An aspartate on a helix of the target, a bacterial archease domain-containing protein, stood out in the modelled site, where the starting nanobody's CDR3 formed hydrogen bonds with it. The rest of that helix, nearby strands and a loop completed the surface. All structures and binding changes described here came from a computational model that assessed predicted interfaces, and none was measured.

The target sequence was: MLKYKFLSHPADLKMRVWGKNQKELFINASRGMMAFLYSNCSKAGPLLKKPAKINLKAADIKALTVDWLSELLYLSDAKNICFDRFNFKKITAREIQAEVFGCPAKAQRDIKAVTYHGLEIKQTKTGWQAVILFDI

The starting nanobody, a VHH of 120 residues, was: QVQLQESGGGLVQPGGSLRLSCAASGSDFTIRYMGWYRQDPGKGRELVALIISNGKINYAGSVKGRFTISRDNAKNTVYLEMSSLKPEDTAVYYCNAQVVLPSGITQSFWGQGTQVTVSS

The predicted pose of the binder on its target:
Amino acid sequence: MLKYKFLSHPADLKMRVWGKNQKELFINASRGMMAFLYSNCSKAGPLLKKPAKINLKAADIKALTVDWLSELLYLSDAKNICFDRFNFKKITAREIQAEVFGCPAKAQRDIKAVTYHGLEIKQTKTGWQAVILFDI
Amino acid sequence: QVQLQESGGGLVQPGGSLRLSCAASGSDFTIRYMGWYRQDPGKGRELVALIISNGKINYAGSVKGRFTISRDNAKNTVYLEMSSLKPEDTAVYYCNAQVVLPSGITQSFWGQGTQVTVSS
Repeated sequence: MLKYKFLSHPADLKMRVWGKNQKELFINASRGMMAFLYSNCSKAGPLLKKPAKINLKAADIKALTVDWLSELLYLSDAKNICFDRFNFKKITAREIQAEVFGCPAKAQRDIKAVTYHGLEIKQTKTGWQAVILFDI
Repeated sequence: QVQLQESGGGLVQPGGSLRLSCAASGSDFTIRYMGWYRQDPGKGRELVALIISNGKINYAGSVKGRFTISRDNAKNTVYLEMSSLKPEDTAVYYCNAQVVLPSGITQSFWGQGTQVTVSS
């Protein structure tokens, strides 16, 4: 099963994401975003031993998705870390409690924002699917 | 909770100017980012401008050079100075903020929206 795919867009970064469940969808979306920002995230070196913590509440799954990726983007930029491992202690339609691990890295490209524009998140017969637009 | 209150919308002629403001009020919280989206009827919300806690500012391409976002940290308030307004800027403008609450939970909030109408 394909995890994510970048789609054609004239100005911004558009990504389709798949997952067998919500957790896998969020992991795959996170890895897609990191793969755009960093050229060799999975090969950057050993993971830092201390994770960053992310605790989120949101009104619905669209808000949760934007808030999750936005917080991950913020932490990645602030700490110069490419996140590669995600330990979800809790993930529901409205809440995430997670620890995220990564390696020091230098971004090769920039994402200005995770947006609600054209945002789709749905269950399908084979799992979950999303379309996410990033402002670059 | 955190509440976001927008003000400053209205009717203006093409080429005119408006200043929107959004005040965040509530219990002790830390702002991760704060800014503005806008929405035409039947369309999704489009990012207009965003200030991140580290001072980085992002503008949509359609407003760059015409709109300026700023923040008054003492008042937890962001401003959108809109100049050279065009009919296509007509929309409901929504304030949006992501904050870290005293509990350590990160959460986003939206204002109720303020209408901006650009027409002769």

Numbering ran sequentially along each chain, without an antibody scheme. At the start, binder Gln98 and Ser108 hydrogen-bonded to that aspartate, Asp67, while binder Arg32 formed a salt bridge with target Glu71 and lay against Tyr74 on the same helix. Binder Ile105 and Thr106 ran alongside the target strand from Asn55 to Lys57. In CDR2, Lys56 paired with target Asp110 and Asn58 rested on target Lys112, and the binder's framework covered the target loop at Thr115 and Tyr116. Each round made substitutions in the parent sequence, meaning the best binder design up to that point.

In round 1, the Gln107→Arg variant showed essentially unchanged predicted binding to the target. This CDR3 glutamine had only grazed target Lys57 and Asp67. Arginine lay more fully against Lys57, and binder Arg45 gained a backbone hydrogen bond with target His117. Bringing positive side chains together may have offset the added contact, and Gln107 was retained.

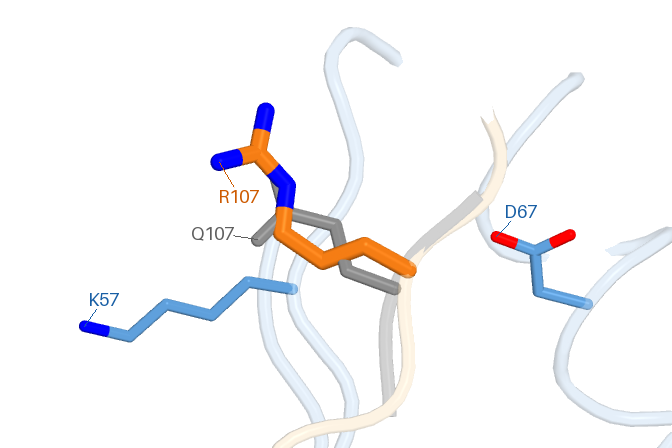
Gln107→Arg is shown near target Lys57 and Asp67, with the old side chain gray, the new one orange and target residues blue. Dashes in these pictures mark polar contacts in a single prediction; the text counts only contacts that most of the models share.

Once Arg32→Ala/Thr106→Trp/Ser108→Asn was in the sequence in round 2, predicted affinity was far lower. The variant could not be placed reliably on the target, so its contacts were unknown. Alanine could not supply the CDR1 salt bridge to target Glu71, and the CDR3 substitutions added bulk beside target Leu56 and Asp67. Any of these could have contributed, and none was kept.

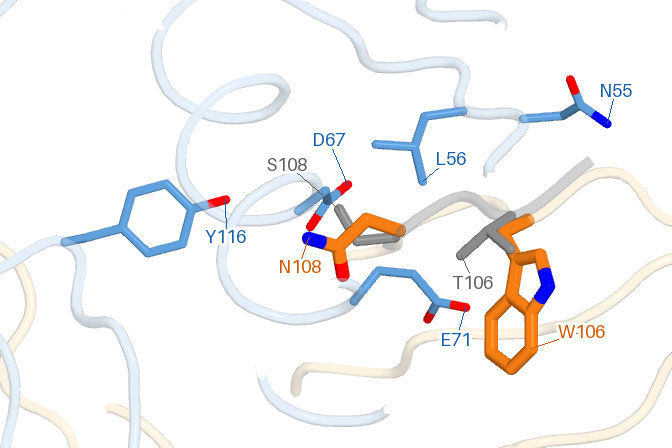
Thr106→Trp/Ser108→Asn is overlaid on the parent's pose, near target Asn55, Leu56, Asp67 and Glu71.

Round 3 tested Ser108→Trp alone, and the variant's modelled grip on the target was much looser than before. Serine had hydrogen-bonded to target Asp67 through both its backbone and its side chain. No dependable binding arrangement emerged with tryptophan, whose large ring probably could not fit where the small hydroxyl had met the aspartate.

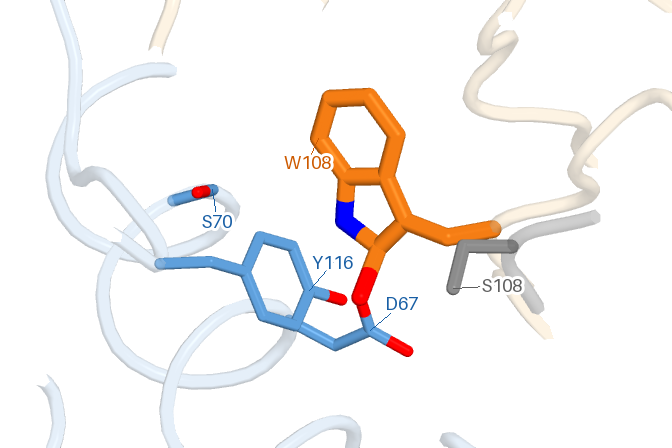
Ser108→Trp is shown with target Asp67, Ser70 and Tyr116.

In round 4, computed affinity after Arg32→Gly/Ser53→Ala/Ile105→Asn stood far below that of the parent sequence, and the bound geometry was uncertain. Glycine removed the side chain that had engaged target Glu71 and Tyr74, and asparagine put a polar amide where isoleucine had covered target Leu56 and Lys57. Those seemed likelier causes than the change to CDR2 Ser53, which had scarcely reached Tyr74, but the effects were not separated.

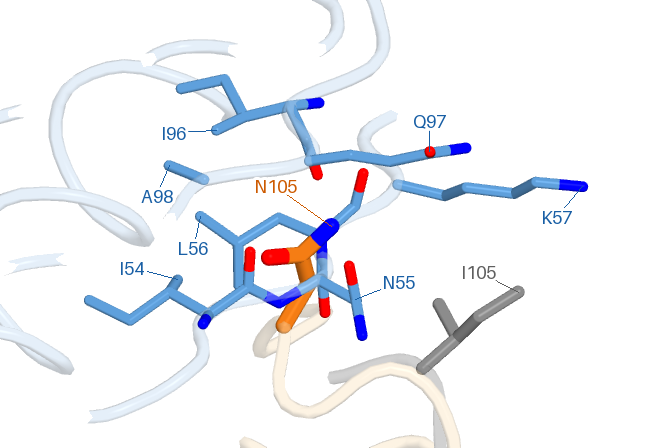
Ile105→Asn is overlaid on the parent's pose, beside target Ile54 to Lys57 and Ile96 to Ala98.

For the Tyr33→His/Ile105→Asp variant of round 5, the interface was predicted to bind far worse. CDR1 Tyr33 had made only glancing contact with target Asp67 and Ser70. Aspartate at binder position 105 might in principle have paired with target Lys57, but a charge against nonpolar Leu56 would probably have been costly. With no trustworthy complex to inspect, the loss could not be assigned to either substitution.

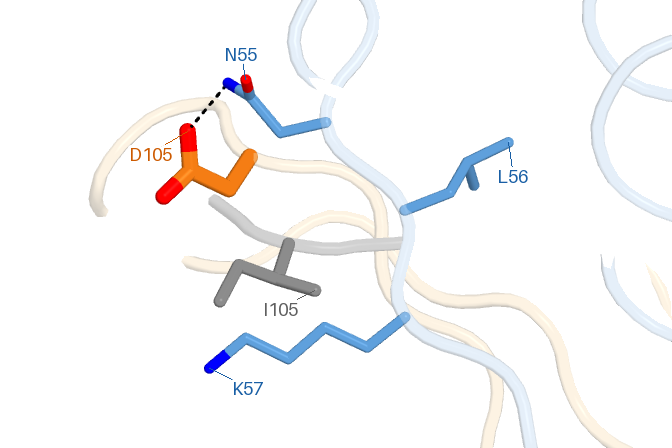
Ile105→Asp is shown beside target Asn55, Leu56 and Lys57.

Swapping in Asn58→Glu/Gln98→Asn/Gly104→His in round 6 was expected to leave the nanobody a much weaker binder. Shortening binder Gln98 may have put the backbone of target Asp67 out of reach. Histidine added bulk where glycine had skimmed target Asn55, and any attraction between the new glutamate and target Lys112 was apparently not enough to compensate. These remained guesses, because the model settled on no clear binding mode.

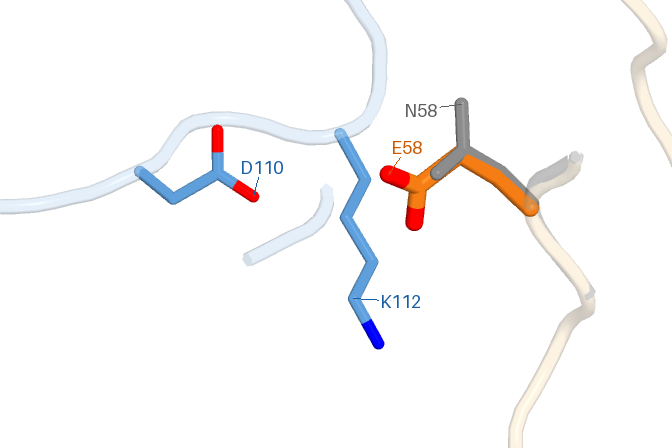
Asn58→Glu is overlaid on the parent's pose, near target Asp110 and Lys112.

In round 7, the Arg32→Trp/Ile105→Trp variant showed greatly reduced predicted binding and could not be positioned with confidence. It lacked the charge that had complemented target Glu71, and it carried a broad ring where a compact branched side chain had met target Leu56 and Lys57. Every variant at binder position 32 or 105 had fared badly, although neither position was ever changed alone.

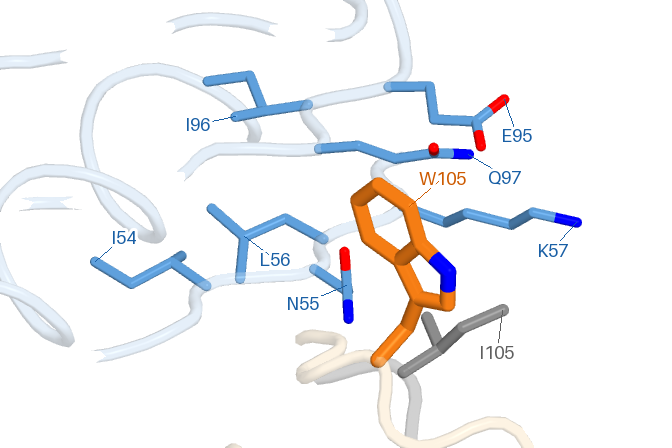
Ile105→Trp is overlaid on the parent's pose, beside target Ile54 to Lys57 and Glu95 to Gln97.

With Ser108→Pro in the sequence in round 8, computed affinity was far lower, again without a reliable complex. Proline has neither the hydroxyl nor the backbone NH of serine to offer target Asp67, and it restricts the shape of the chain. Together with round 3, this suggested a need for a small, hydrogen-bonding side chain here. The starting design remained the parent sequence.

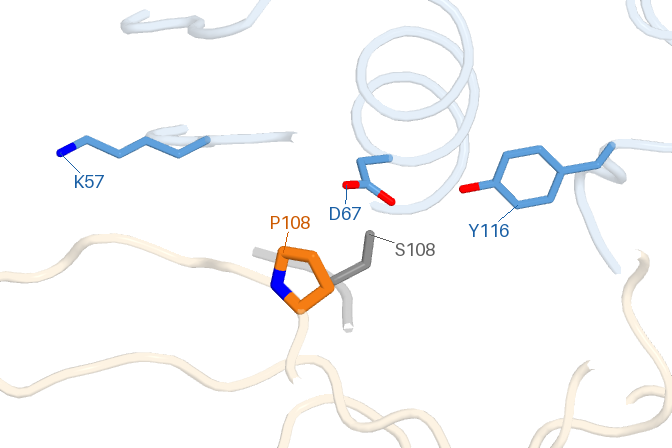
Ser108→Pro is shown with target Lys57, Asp67 and Tyr116.

Round 9 introduced Ser53→Asp/Gln98→Phe, and the predicted grip on the target was much tighter than before. Where serine had hardly reached target Tyr74, aspartate hydrogen-bonded to it and lay against it. Phenylalanine gave up glutamine's hydrogen bond to the Asp67 backbone but spread across target Leu56, Asp67, Ser70 and Glu71, plausibly covering the carbon-rich parts of an otherwise polar surface.

Elsewhere, binder Leu47 gained contact with target Ala113, and the backbone of binder Tyr59 bonded to target Lys112. Binder Tyr37 left target Tyr116, and binder Ser108 lost its backbone bond to Asp67, so that bond alone was unlikely to explain the proline result. The gain belonged to the pair of substitutions, and both entered the parent sequence.

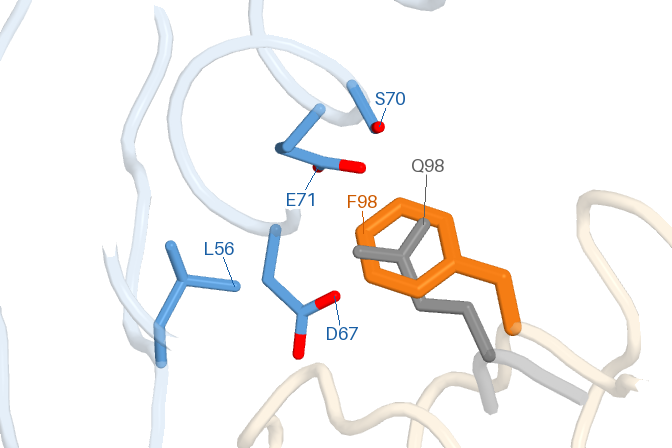
Gln98→Phe is shown among target Leu56, Asp67, Ser70 and Glu71.

In round 10, modelled affinity after Thr106→Ser stood below that of the parent sequence. Serine preserved the backbone hydrogen bonds with target Asn55 and Lys57 but lost the contact with Leu56 between them. Threonine's extra methyl group therefore appeared to add useful nonpolar packing to the strand pairing, and Thr106 stayed.

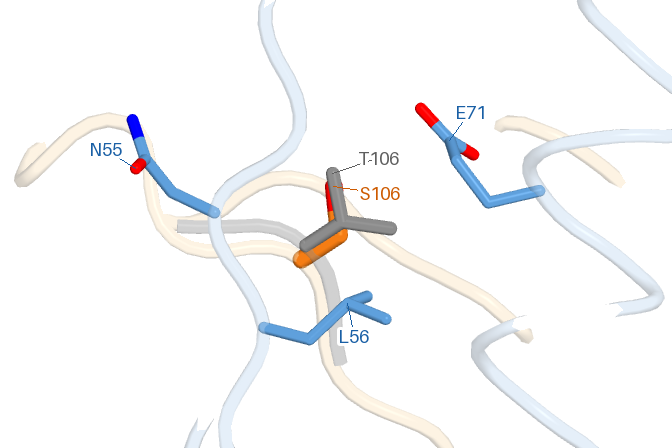
Thr106→Ser is shown with target Asn55, Leu56 and Glu71.

For the Tyr33→Ser variant of round 11, the interface was computed to bind worse. Tyrosine had only brushed target Ser70, but serine made no lasting contact at all, and binder Asn58 lost a hydrogen bond to the backbone of target Lys112. The ring may have filled space or supported neighbouring CDR2 more than its slight direct contact implied. The substitution was dropped.

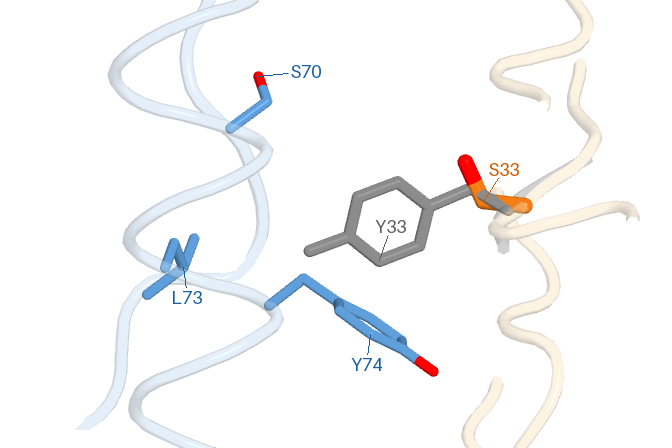
Tyr33→Ser is shown near target Ser70, Leu73 and Tyr74.

Swapping in Asp53→Ser/Phe98→Arg in round 12 left the nanobody a weaker predicted binder. Serine kept a hydrogen bond to target Tyr74 but no longer packed against it. Arginine bonded to the backbone of target Asp67 and Ser70, lay along Ser70 and Glu71, and formed a salt bridge with Glu71. The cost of stripping water from its charge, the lost Tyr74 packing, or both may have outweighed those polar gains, and the parent sequence stood.

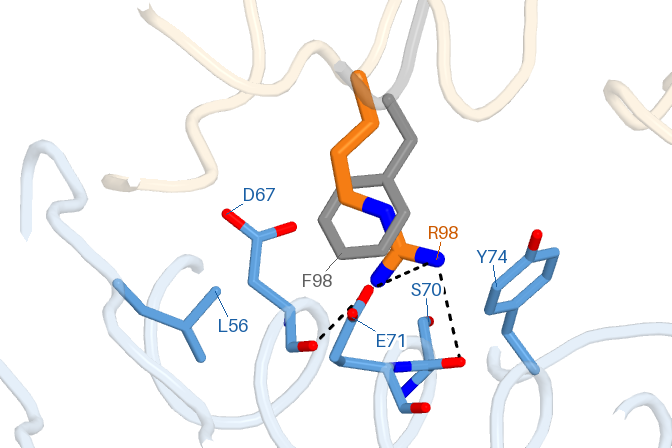
Phe98→Arg is shown among target Leu56, Asp67, Ser70, Glu71 and Tyr74.

In round 13, the Phe98→Leu variant showed about the same predicted binding as the parent sequence. Leucine still covered target Asp67 and Ser70, though not Leu56 or Glu71. The surrounding contacts shifted back toward the starting arrangement: binder Tyr37 regained target Tyr116 and binder Ser108 its backbone bond, while the round 9 gains at binder Leu47 and Tyr59 disappeared and binder Lys64 approached the like-charged target Lys112. A hydrophobic side chain thus seemed sufficient without being aromatic. Phe98 was retained.

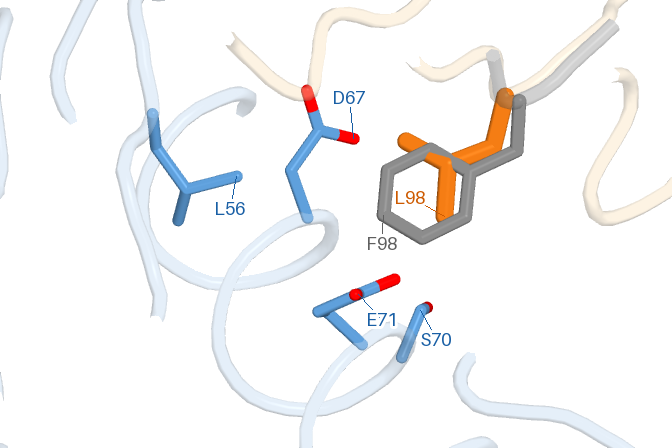
Phe98→Leu is shown with target Leu56, Asp67, Ser70 and Glu71.

Once Tyr33→Phe was in the sequence in round 14, predicted affinity was higher. Removing the hydroxyl turned a marginal contact with target Ser70 into proper packing. Read alongside the serine variant, this suggested that the ring was useful and that the hydroxyl had kept it from settling against the helix. Phe33 joined the parent sequence.

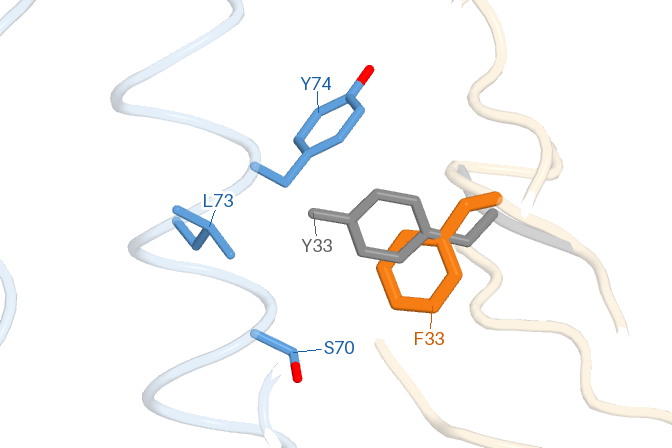
Tyr33→Phe is shown near target Ser70, Leu73 and Tyr74.

Round 15 introduced Asp28→Ile/Lys56→Asn/Asn58→His, and the modelled grip on the target was tighter than before. Histidine stayed against target Lys112 and traded asparagine's bond to that residue's backbone for packing and a hydrogen bond with target Asp135. Binder position 56 lost its salt bridge to target Asp110, and CDR1 position 28 had no persistent contact before or after, so contacts could not explain any effect it had.

Binder Tyr37, Leu47 and Gln107 picked up target Tyr116, Thr115 and Lys57 respectively, while binder Lys43, Arg45 and Leu47 lost contacts with target His117, Tyr116 and Ala113. Reaching Asp135 was a plausible source of the gain, but no variant isolated it. All three substitutions were kept.

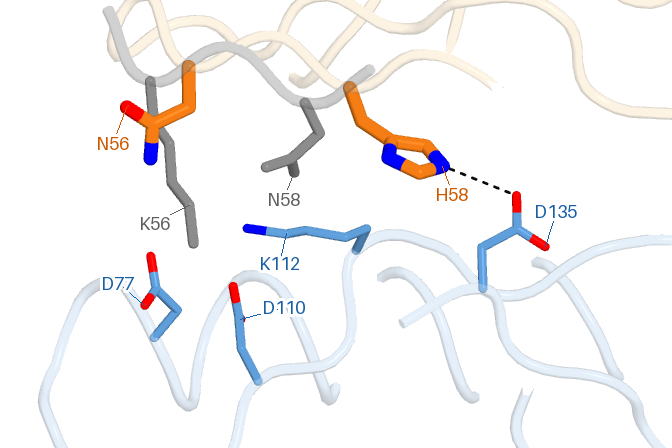
Asn58→His/Lys56→Asn is shown with target Asp77, Asp110, Lys112 and Asp135.

The best design overall carried Asp28→Ile/Tyr33→Phe/Ser53→Asp/Lys56→Asn/Asn58→His/Gln98→Phe. It was predicted to bind far better than the starting nanobody, through a confidently modelled interface.

Its sequence was: QVQLQESGGGLVQPGGSLRLSCAASGSIFTIRFMGWYRQDPGKGRELVALIIDNGNIHYAGSVKGRFTISRDNAKNTVYLEMSSLKPEDTAVYYCNAFVVLPSGITQSFWGQGTQVTVSS

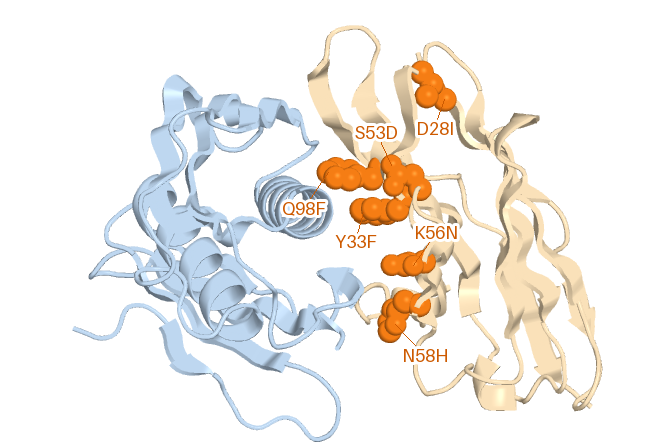
The whole final complex is shown with the target pale blue, the binder pale orange and the side chains that differ from the start as orange spheres.

Against the target helix, the predictions favored hydrophobic side chains flanked by polar partners. That meant phenylalanine at binder position 33 and phenylalanine or leucine at 98 over target Ser70, with binder Ser108 bonding to target Asp67. Along the target strand, they favored the branched side chains of binder Ile105 and Thr106 over target Leu56, with the backbone pairing intact. The best design also matched binder Arg32, Asp53 and His58 to target Glu71, Tyr74 and Asp135 respectively, although the evidence for these, as for Ile105, came only from combined substitutions. Framework Tyr37, Leu47 and Trp110 covered the target loop and were never varied.

The predictions disfavored tryptophan or proline at binder position 108 and shrinking position 33 or 106 to serine. Less directly, they argued against removing the positive charge at 32, placing polar or oversized residues at 105, and exchanging hydrophobic packing at 98 for a charged side chain, even one that formed a salt bridge.